Interviewer: The target is a bacterial DNA-binding PadR family transcriptional regulator: MNRSHLGEMELMVLLVVVRLGDNAYGVPISKELLILAEREVSLGSIYAALGRLESKGFVSSSLGEPTPERGGRAKQYFRVTNSGVQALKLTRVTLTRLWNDVPLLQ

The starting nanobody, numbered sequentially along its chain, is: DVQLQASGGGSVQAGGSLRLSCVASQNIFSGNVVGWYRQVPGSQRERVALIYLSLINYAGSVEGRFTISRDNAKNSIYLQMNNLKPEDSAVYYCRARDDIDYWGQGTQVTVSS

Predicted starting complex, target first:
């Protein structure tokens, strides 16, 4: 069975891609990570994680419409794939099982 | 060329209140992570309160006592600080995080016991 694991950064980035829907690219991903995860993450690290997620088939990319905040340049957008959604669901199930029946954490 | 100007600091007794303001020279608060950090001498700046779109994040040490707000029409953010404690004494800096970090020059808050 071919298995691709989600590293911690990949998991967080993938979740944010899902949250952002059709607006997922480096800058808003960085902003979501700062506000929700309290993590200062460089654009380089985010695009590295997106590249690994894309190579695993968990996101796909496309060239989107230019926006004013980037001086009118087109940008690369990312969307979660069906495989990406399933990887997130499996991760939640696995983490929930590990969390269960640990009295110190209840 | 963007400038952030923080104001509203001062001295107050423990239990008191202060309201900080930060005015930007341009419209940079809309659509960015913006908010307040603080620093005591010899320590790193620490997050106090951030706002991004409809999301707000407070440091645990200030939650319930401090309120951040944003007025996009005035290019301003505010920090209402209630029930101040001596450990809140610091220089408070406003920040706007775009693809570039913009920082204000800071405003001193001193809380005496």
């Amino acid at each position: 069975m071919n298995r691709s694991h989600l590293g911690e950064m990949e998991l967080m980035v993938l979740l944010v891609v899902v949250r952002l829907g059709d607006n997922a690219y480096g800058v808003p991903i960085s902003k979501e990570l700062l506000i929700l995860a309290e993590r200062e993450v460089s654009l380089g690290s985010i695009y590295a994680a997106l590249g690994r997620l894309e190579s695993k088939g968990f996101v796909s990319s496309s060239l989107g419409e230019p926006t004013p905040e980037r001086g009118g340049r087109a940008k690369q957008y990312f969307r979660v794939t069906n495989s990406g959604v399933q990887a997130l669901k499996l991760t939640r199930v696995t983490l929930t099982r590990l969390w269960n029946d640990v009295p110190l954490l209840q | 060329d963007v400038q952030l100007q923080a104001s509203g600091g001062g001295s107050v007794q423990a239990g008191g209140s202060l309201r900080l303001s930060c005015v930007a020279s341009q419209n940079i608060f809309s659509g960015n992570v913006v908010g307040w950090y603080r620093q005591v001498p010899g320590s790193q700046r620490e997050r106090v309160a951030l706002i991004y779109l409809s999301l707000i994040n407070y440091a645990g040490s200030v939650e319930g006592r401090f309120t951040i707000s944003r007025d996009n029409a005035k290019n301003s953010i505010y920090l209402q600080m209630n029930n101040l404690k001596p450990e809140d004494s610091a220089v408070y800096y406003c920040r706007a995080r775009d693809d570039i970090d913009y920082w204000g020059q800071g405003t001193q808050v001193t809380v005496s016991s």

Designer: All structures and binding effects here are computed predictions, not experimental findings.

Interviewer: The binder's CDR3 Arg97 touches target Leu34, hydrogen-bonds to Ser30 and forms a salt bridge with Glu40. With p.Arg97Tyr, would binding suffer?

Designer: No, predicted binding improves, making this variant the template, the design that subsequent substitutions build on. Tyrosine keeps the hydrogen bond and lies against target Ser30 and Lys31, while binder Asp98 gains a salt bridge to that lysine. The ring's packing may outweigh the lost contacts.

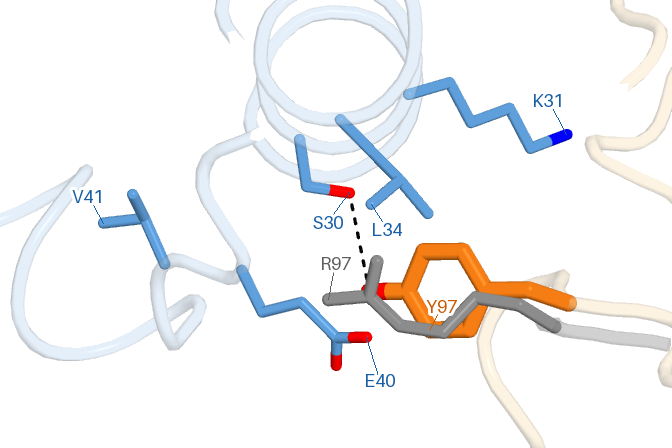
Binder p.Arg97Tyr, old side chain gray and new orange, with target Ser30, Lys31, Leu34 and Glu40 in blue. These views use one predicted model apiece and draw its polar contacts as dashes; the discussion ignores those that don't recur across predictions.

Interviewer: In the binder's CDR2, Leu53 has no steady contact and Leu55 touches target Ile35 and Leu36. True or false: p.Leu53Tyr and p.Leu55Arg, with the reversal p.Tyr97Arg, strengthen binding.

Designer: False; modelled binding weakens. Binder Tyr53 finds no partner, Arg55 pairs with target Glu32 but nears positive Arg19, and the binder's Arg97 resumes its old contacts. Losing the ring at 97 plausibly contributes.

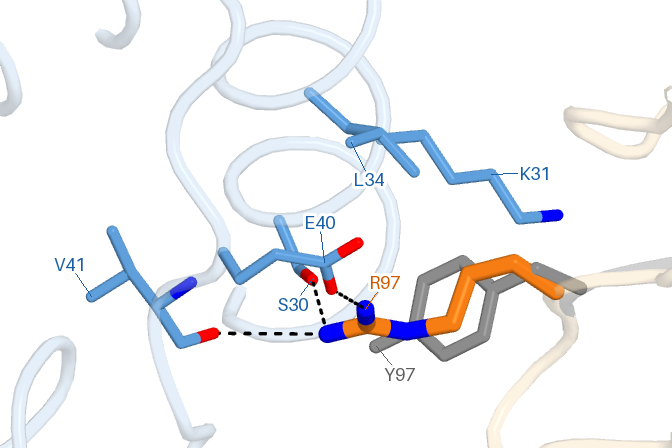
Binder p.Tyr97Arg with target Ser30, Lys31, Leu34 and Glu40.

Interviewer: Binder Asn57, in CDR2, rests on target Ile35 and hydrogen-bonds to its backbone and to Glu38. How would binding shift with p.Asn57Thr?

Designer: It is predicted to weaken. Threonine keeps the packing but loses both bonds, and binder Gly31 and Asn32 lose theirs to target Lys31. Asparagine's amide probably bridges partners that a shorter hydroxyl side chain cannot.

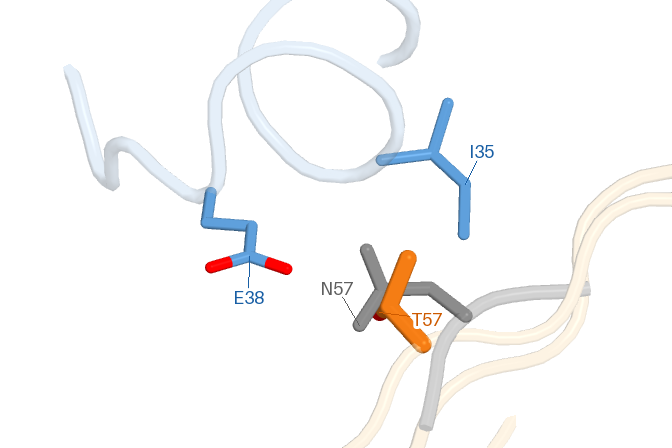
Binder p.Asn57Thr with target Ile35 and Glu38.

Interviewer: Would binding suffer with p.Leu53Arg, at that unengaged position, plus p.Tyr97Leu, replacing the ring against target Ser30 and Lys31?

Designer: Yes, computed binding suffers. Binder Arg53 gains a salt bridge to target Glu32, but leucine only grazes the surface and cannot supply tyrosine's hydrogen bond. That loss may outweigh the gain.

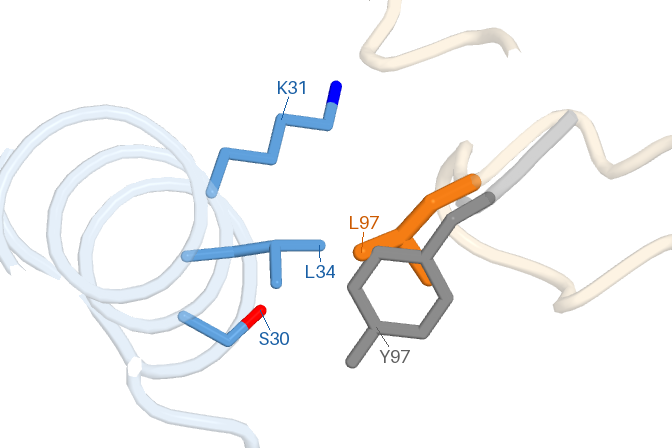
Binder p.Tyr97Leu with target Ser30, Lys31 and Leu34.

Interviewer: The binder's CDR3 Asp98 pairs with target Lys31. True or false: p.Asp98Gly strengthens binding.

Designer: True, predicted binding improves, and this becomes the template. Glycine gives up the salt bridge and merely brushes target Val27 and Lys31, so the contacts don't explain the gain.

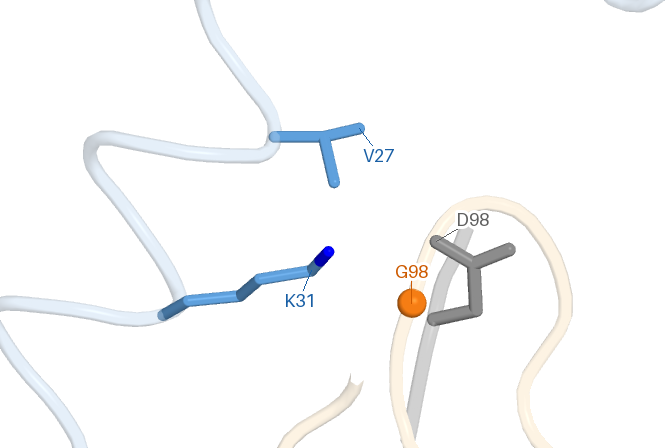
Binder p.Asp98Gly with target Val27 and Lys31.

Interviewer: How would binding shift with p.Leu55Arg alone, replacing the leucine against target Ile35 and Leu36?

Designer: It is expected to stay about level, so the template stands. Arginine retains that packing and pairs with target Glu32, but repulsion from target Arg19 may cancel the benefit.

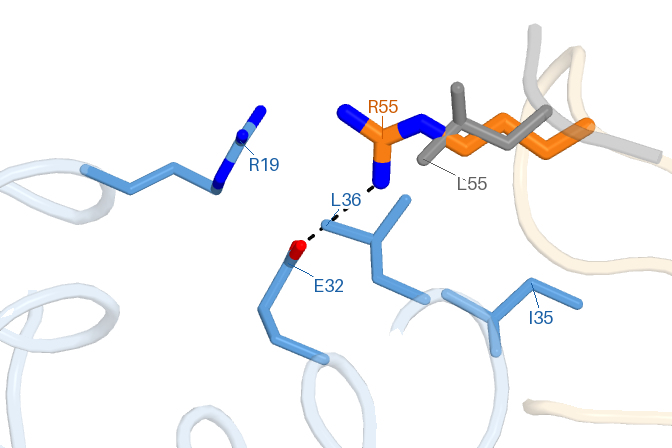
Binder p.Leu55Arg with target Arg19, Glu32, Ile35 and Leu36.

Interviewer: In CDR1, binder Gly31 bonds to target Lys31 through its backbone, and binder Val33 touches target Lys31 and Leu34. Would binding suffer with p.Gly31Val and p.Val33Ile, plus p.Leu55Ile in CDR2?

Designer: Yes, in the model it does. Binder positions 31 and 32 lose their hydrogen bonds, Ile55 misses target Leu36, and binder Asn57 loses its bond to target Glu38. Added bulk may disturb the fit, though no single substitution can be blamed.

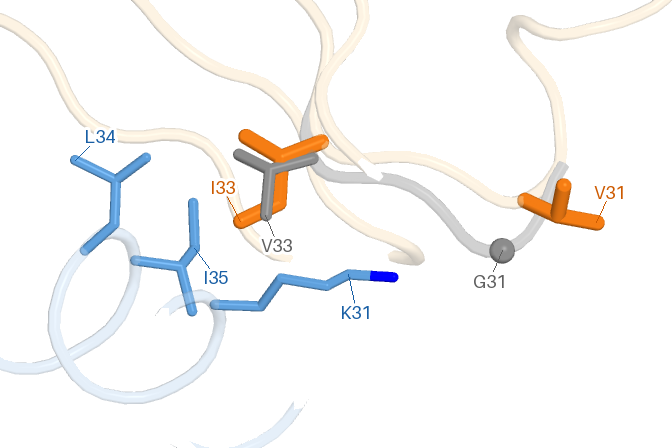
Binder p.Val33Ile and p.Gly31Val with target Lys31, Leu34 and Ile35.

Interviewer: Binder Asn57 links target Ile35 and Glu38, while binder Gly98 makes only glancing contact. True or false: p.Asn57Ser with p.Gly98Asp strengthens binding.

Designer: False; predicted binding drops. Serine bonds to target Glu38 but lets go of Ile35, and aspartate restores the bridge to target Lys31. Given the earlier variants, either substitution could contribute.

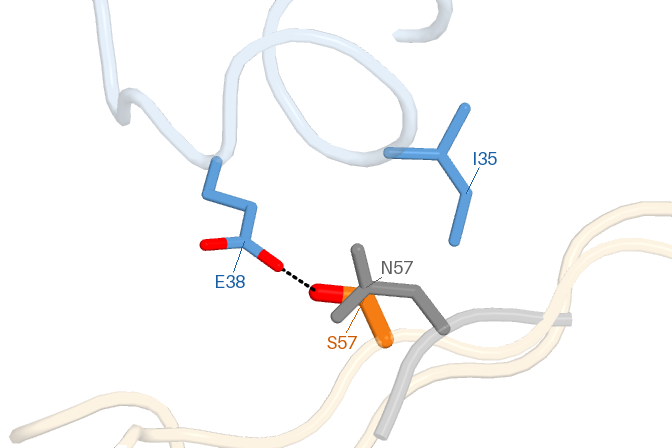
Binder p.Asn57Ser with target Ile35 and Glu38.

Interviewer: How would binding shift if p.Leu55Val shortened the side chain touching target Ile35 and Leu36?

Designer: Computed binding hardly moves, and the template stays. Valine reaches only target Ile35, and binder Asn32 loses its hydrogen bond, suggesting that neither lost contact is essential.

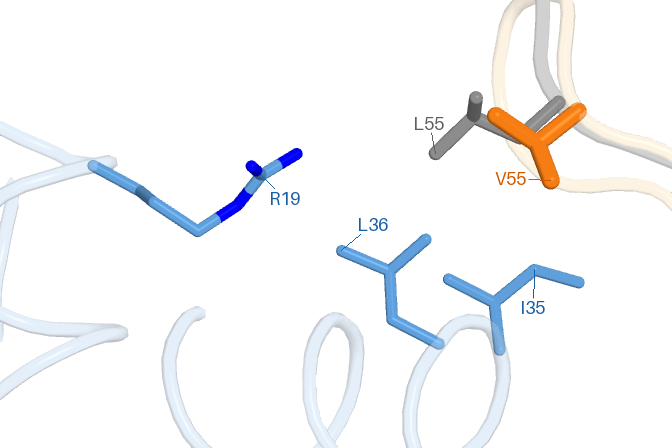
Binder p.Leu55Val with target Arg19, Ile35 and Leu36.

Interviewer: Binder Tyr97 bonds to target Ser30 and leans on Lys31. Would binding suffer with p.Tyr97Val?

Designer: Yes, it is predicted to suffer. Valine touches only target Leu34. It probably lacks both the reach and the polar group that suit tyrosine to this part of the helix.

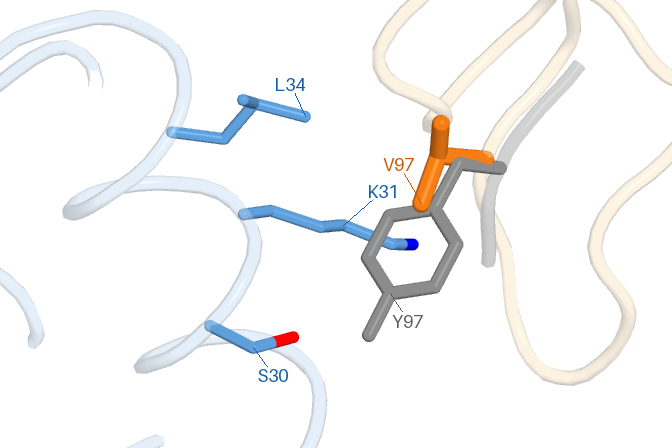
Binder p.Tyr97Val with target Ser30, Lys31 and Leu34.

Interviewer: The binder's CDR2 Leu50 sits against target Leu34. True or false: p.Leu50Asp strengthens binding when joined by p.Asn57Leu at the bridging amide and p.Gly98Thr at the lightly touching glycine.

Designer: False; modelled binding is far weaker, with no reliable arrangement from which to read contacts. Placing a charge against a hydrophobic residue and removing the amide are both plausible causes.

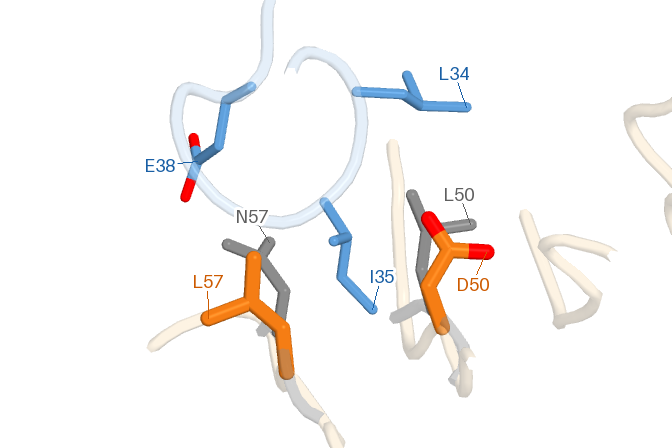
Binder p.Asn57Leu and p.Leu50Asp with target Leu34, Ile35 and Glu38.

Interviewer: Binder Asn32 hydrogen-bonds to target Lys31. How would binding shift with p.Asn32Phe, alongside p.Asn57Thr and p.Tyr97Val at two other hydrogen-bonding positions?

Designer: It is expected to weaken greatly. All three positions lose their hydrogen bonds, leaving threonine against target Ile35 and the other two in faint contact. The substitutions at 57 and 97 are each unfavorable alone, so their costs may accumulate.

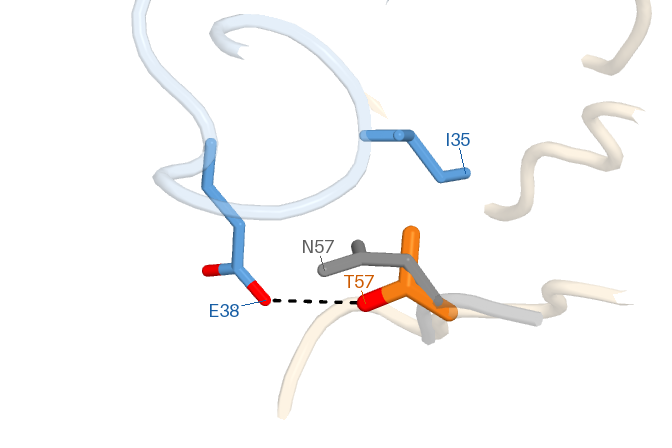
Binder p.Asn57Thr with target Ile35 and Glu38.

Interviewer: If p.Asn32Ala alone removed that CDR1 amide from target Lys31, would binding suffer?

Designer: Yes, predicted binding falls, and alanine makes no lasting contact. But the same bond disappears without evident cost under p.Leu55Val, so its loss is an incomplete explanation.

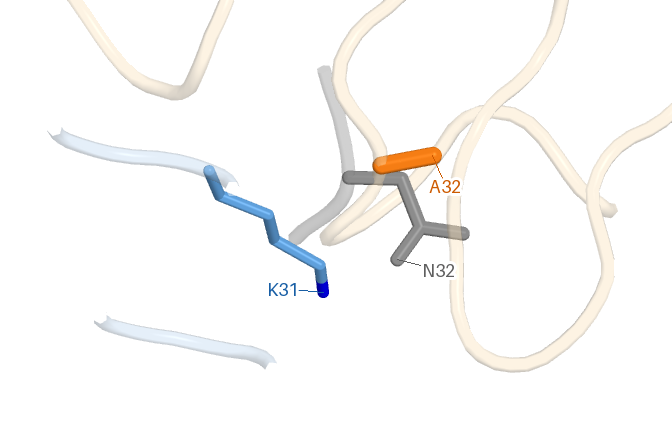
Binder p.Asn32Ala with target Lys31.

Interviewer: The binder's CDR3 Arg95 forms a salt bridge with target Glu40. True or false: p.Arg95Glu strengthens binding.

Designer: False; computed binding is much weaker, and the binder's placement becomes uncertain. Reversing the charge probably turns attraction to that acidic loop into repulsion.

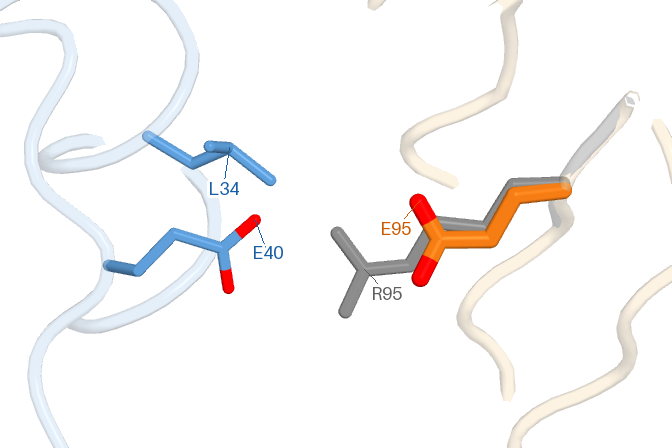
Binder p.Arg95Glu, overlaid on the template's pose, with target Leu34 and Glu40.

Interviewer: How would binding shift with p.Asn57Gly and p.Arg95His, replacing the partners of target Ile35, Glu38 and Glu40?

Designer: It is predicted to fall sharply, again without a dependable bound structure. Glycine has no side chain, and histidine is shorter than arginine and mostly neutral, so two polar anchors may vanish together.

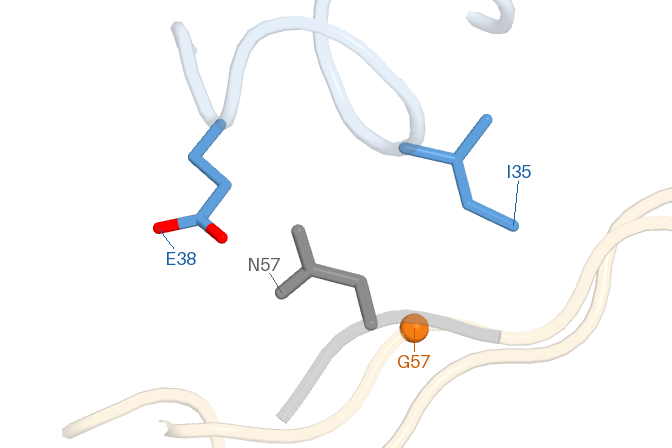
Binder p.Asn57Gly with target Ile35 and Glu38.

Interviewer: The binder's CDR3 Asp99 skims target Val27 and Glu69, and binder Leu55 still touches target Ile35 and Leu36. Would binding suffer with p.Leu55Arg plus p.Asp99Glu?

Designer: No, modelled binding improves, and both enter the template. The longer glutamate hydrogen-bonds to target Tyr25 and settles against Val27 and Glu69. Arginine again pairs with target Glu32, while binder Asn32 loses its bond. Since p.Leu55Arg alone is about neutral, glutamate's reach probably supplies the gain, by itself or together with arginine.

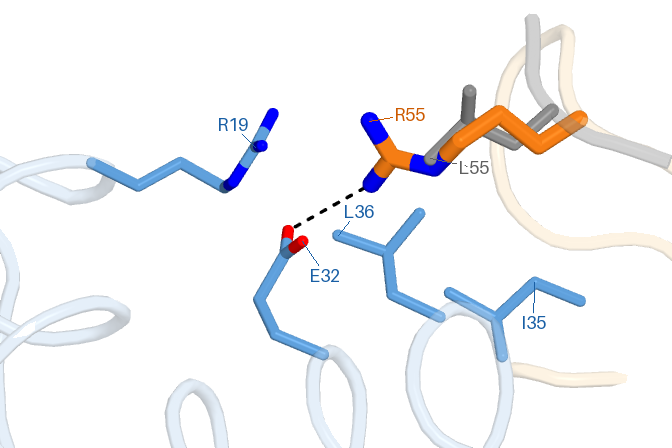
Binder p.Leu55Arg with target Arg19, Glu32, Ile35 and Leu36.

Interviewer: Binder Asn32 and Gly98 now touch target Lys31 only lightly, and the binder's CDR2 Ile56 has no steady partner. True or false: p.Asn32Tyr, p.Ile56Thr and p.Gly98Asp strengthen binding.

Designer: True, predicted binding improves, and all three are kept. Tyrosine makes no stable contact, threonine brushes target Ile35, and aspartate regains its bridge to target Lys31. Binder Asn57 trades its bond to target Glu38 for one to the Leu34 backbone, while binder Val33 leaves that leucine. With glycine favored at 98 earlier, these contacts don't reveal which substitution helps.

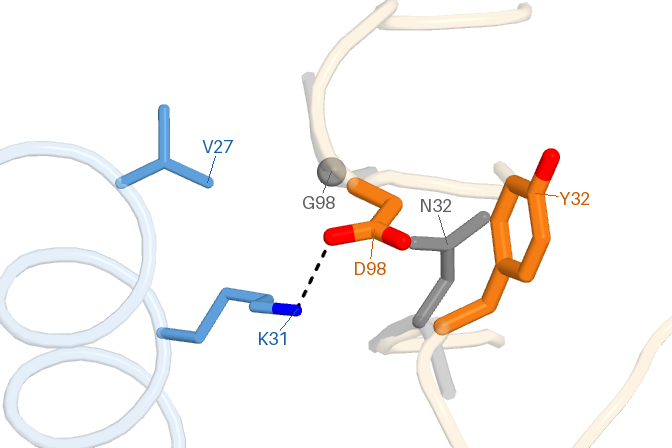
Binder p.Gly98Asp and p.Asn32Tyr with target Val27 and Lys31.

Interviewer: Which design is best overall?

Designer: That last variant, with a confidently modelled interface and far better predicted binding than the start: DVQLQASGGGSVQAGGSLRLSCVASQNIFSGYVVGWYRQVPGSQRERVALIYLSRTNYAGSVEGRFTISRDNAKNSIYLQMNNLKPEDSAVYYCRAYDEIDYWGQGTQVTVSS

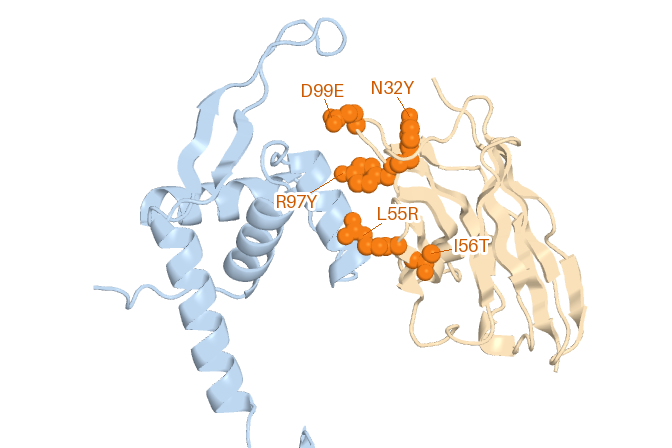
The final complex, target pale blue and binder pale orange, with side chains that differ from the start as orange spheres.

Interviewer: What does this target want from a binder?

Designer: The predictions favor packing along the target helix from Ser30 to Leu36, secured by polar contacts. The clearest binder preferences are positive Arg95 facing target Glu40, an amide at 57 bonding to the helix backbone, and tyrosine at 97 against target Ser30 and Lys31. Glutamate at binder position 99 also appears useful, reaching target Tyr25 and, in the final design, Arg70.

Binder Leu50 and Tyr52 supply packing, while framework Tyr37 and Arg47 engage target Glu40 and Glu38 respectively, though none is varied alone. Binder position 55 tolerates leucine, valine or arginine, and the choices at 32 and 98 seem to depend on context. The predictions argue against a negative charge at 95, replacing the amide at 57, and small aliphatic side chains at 97.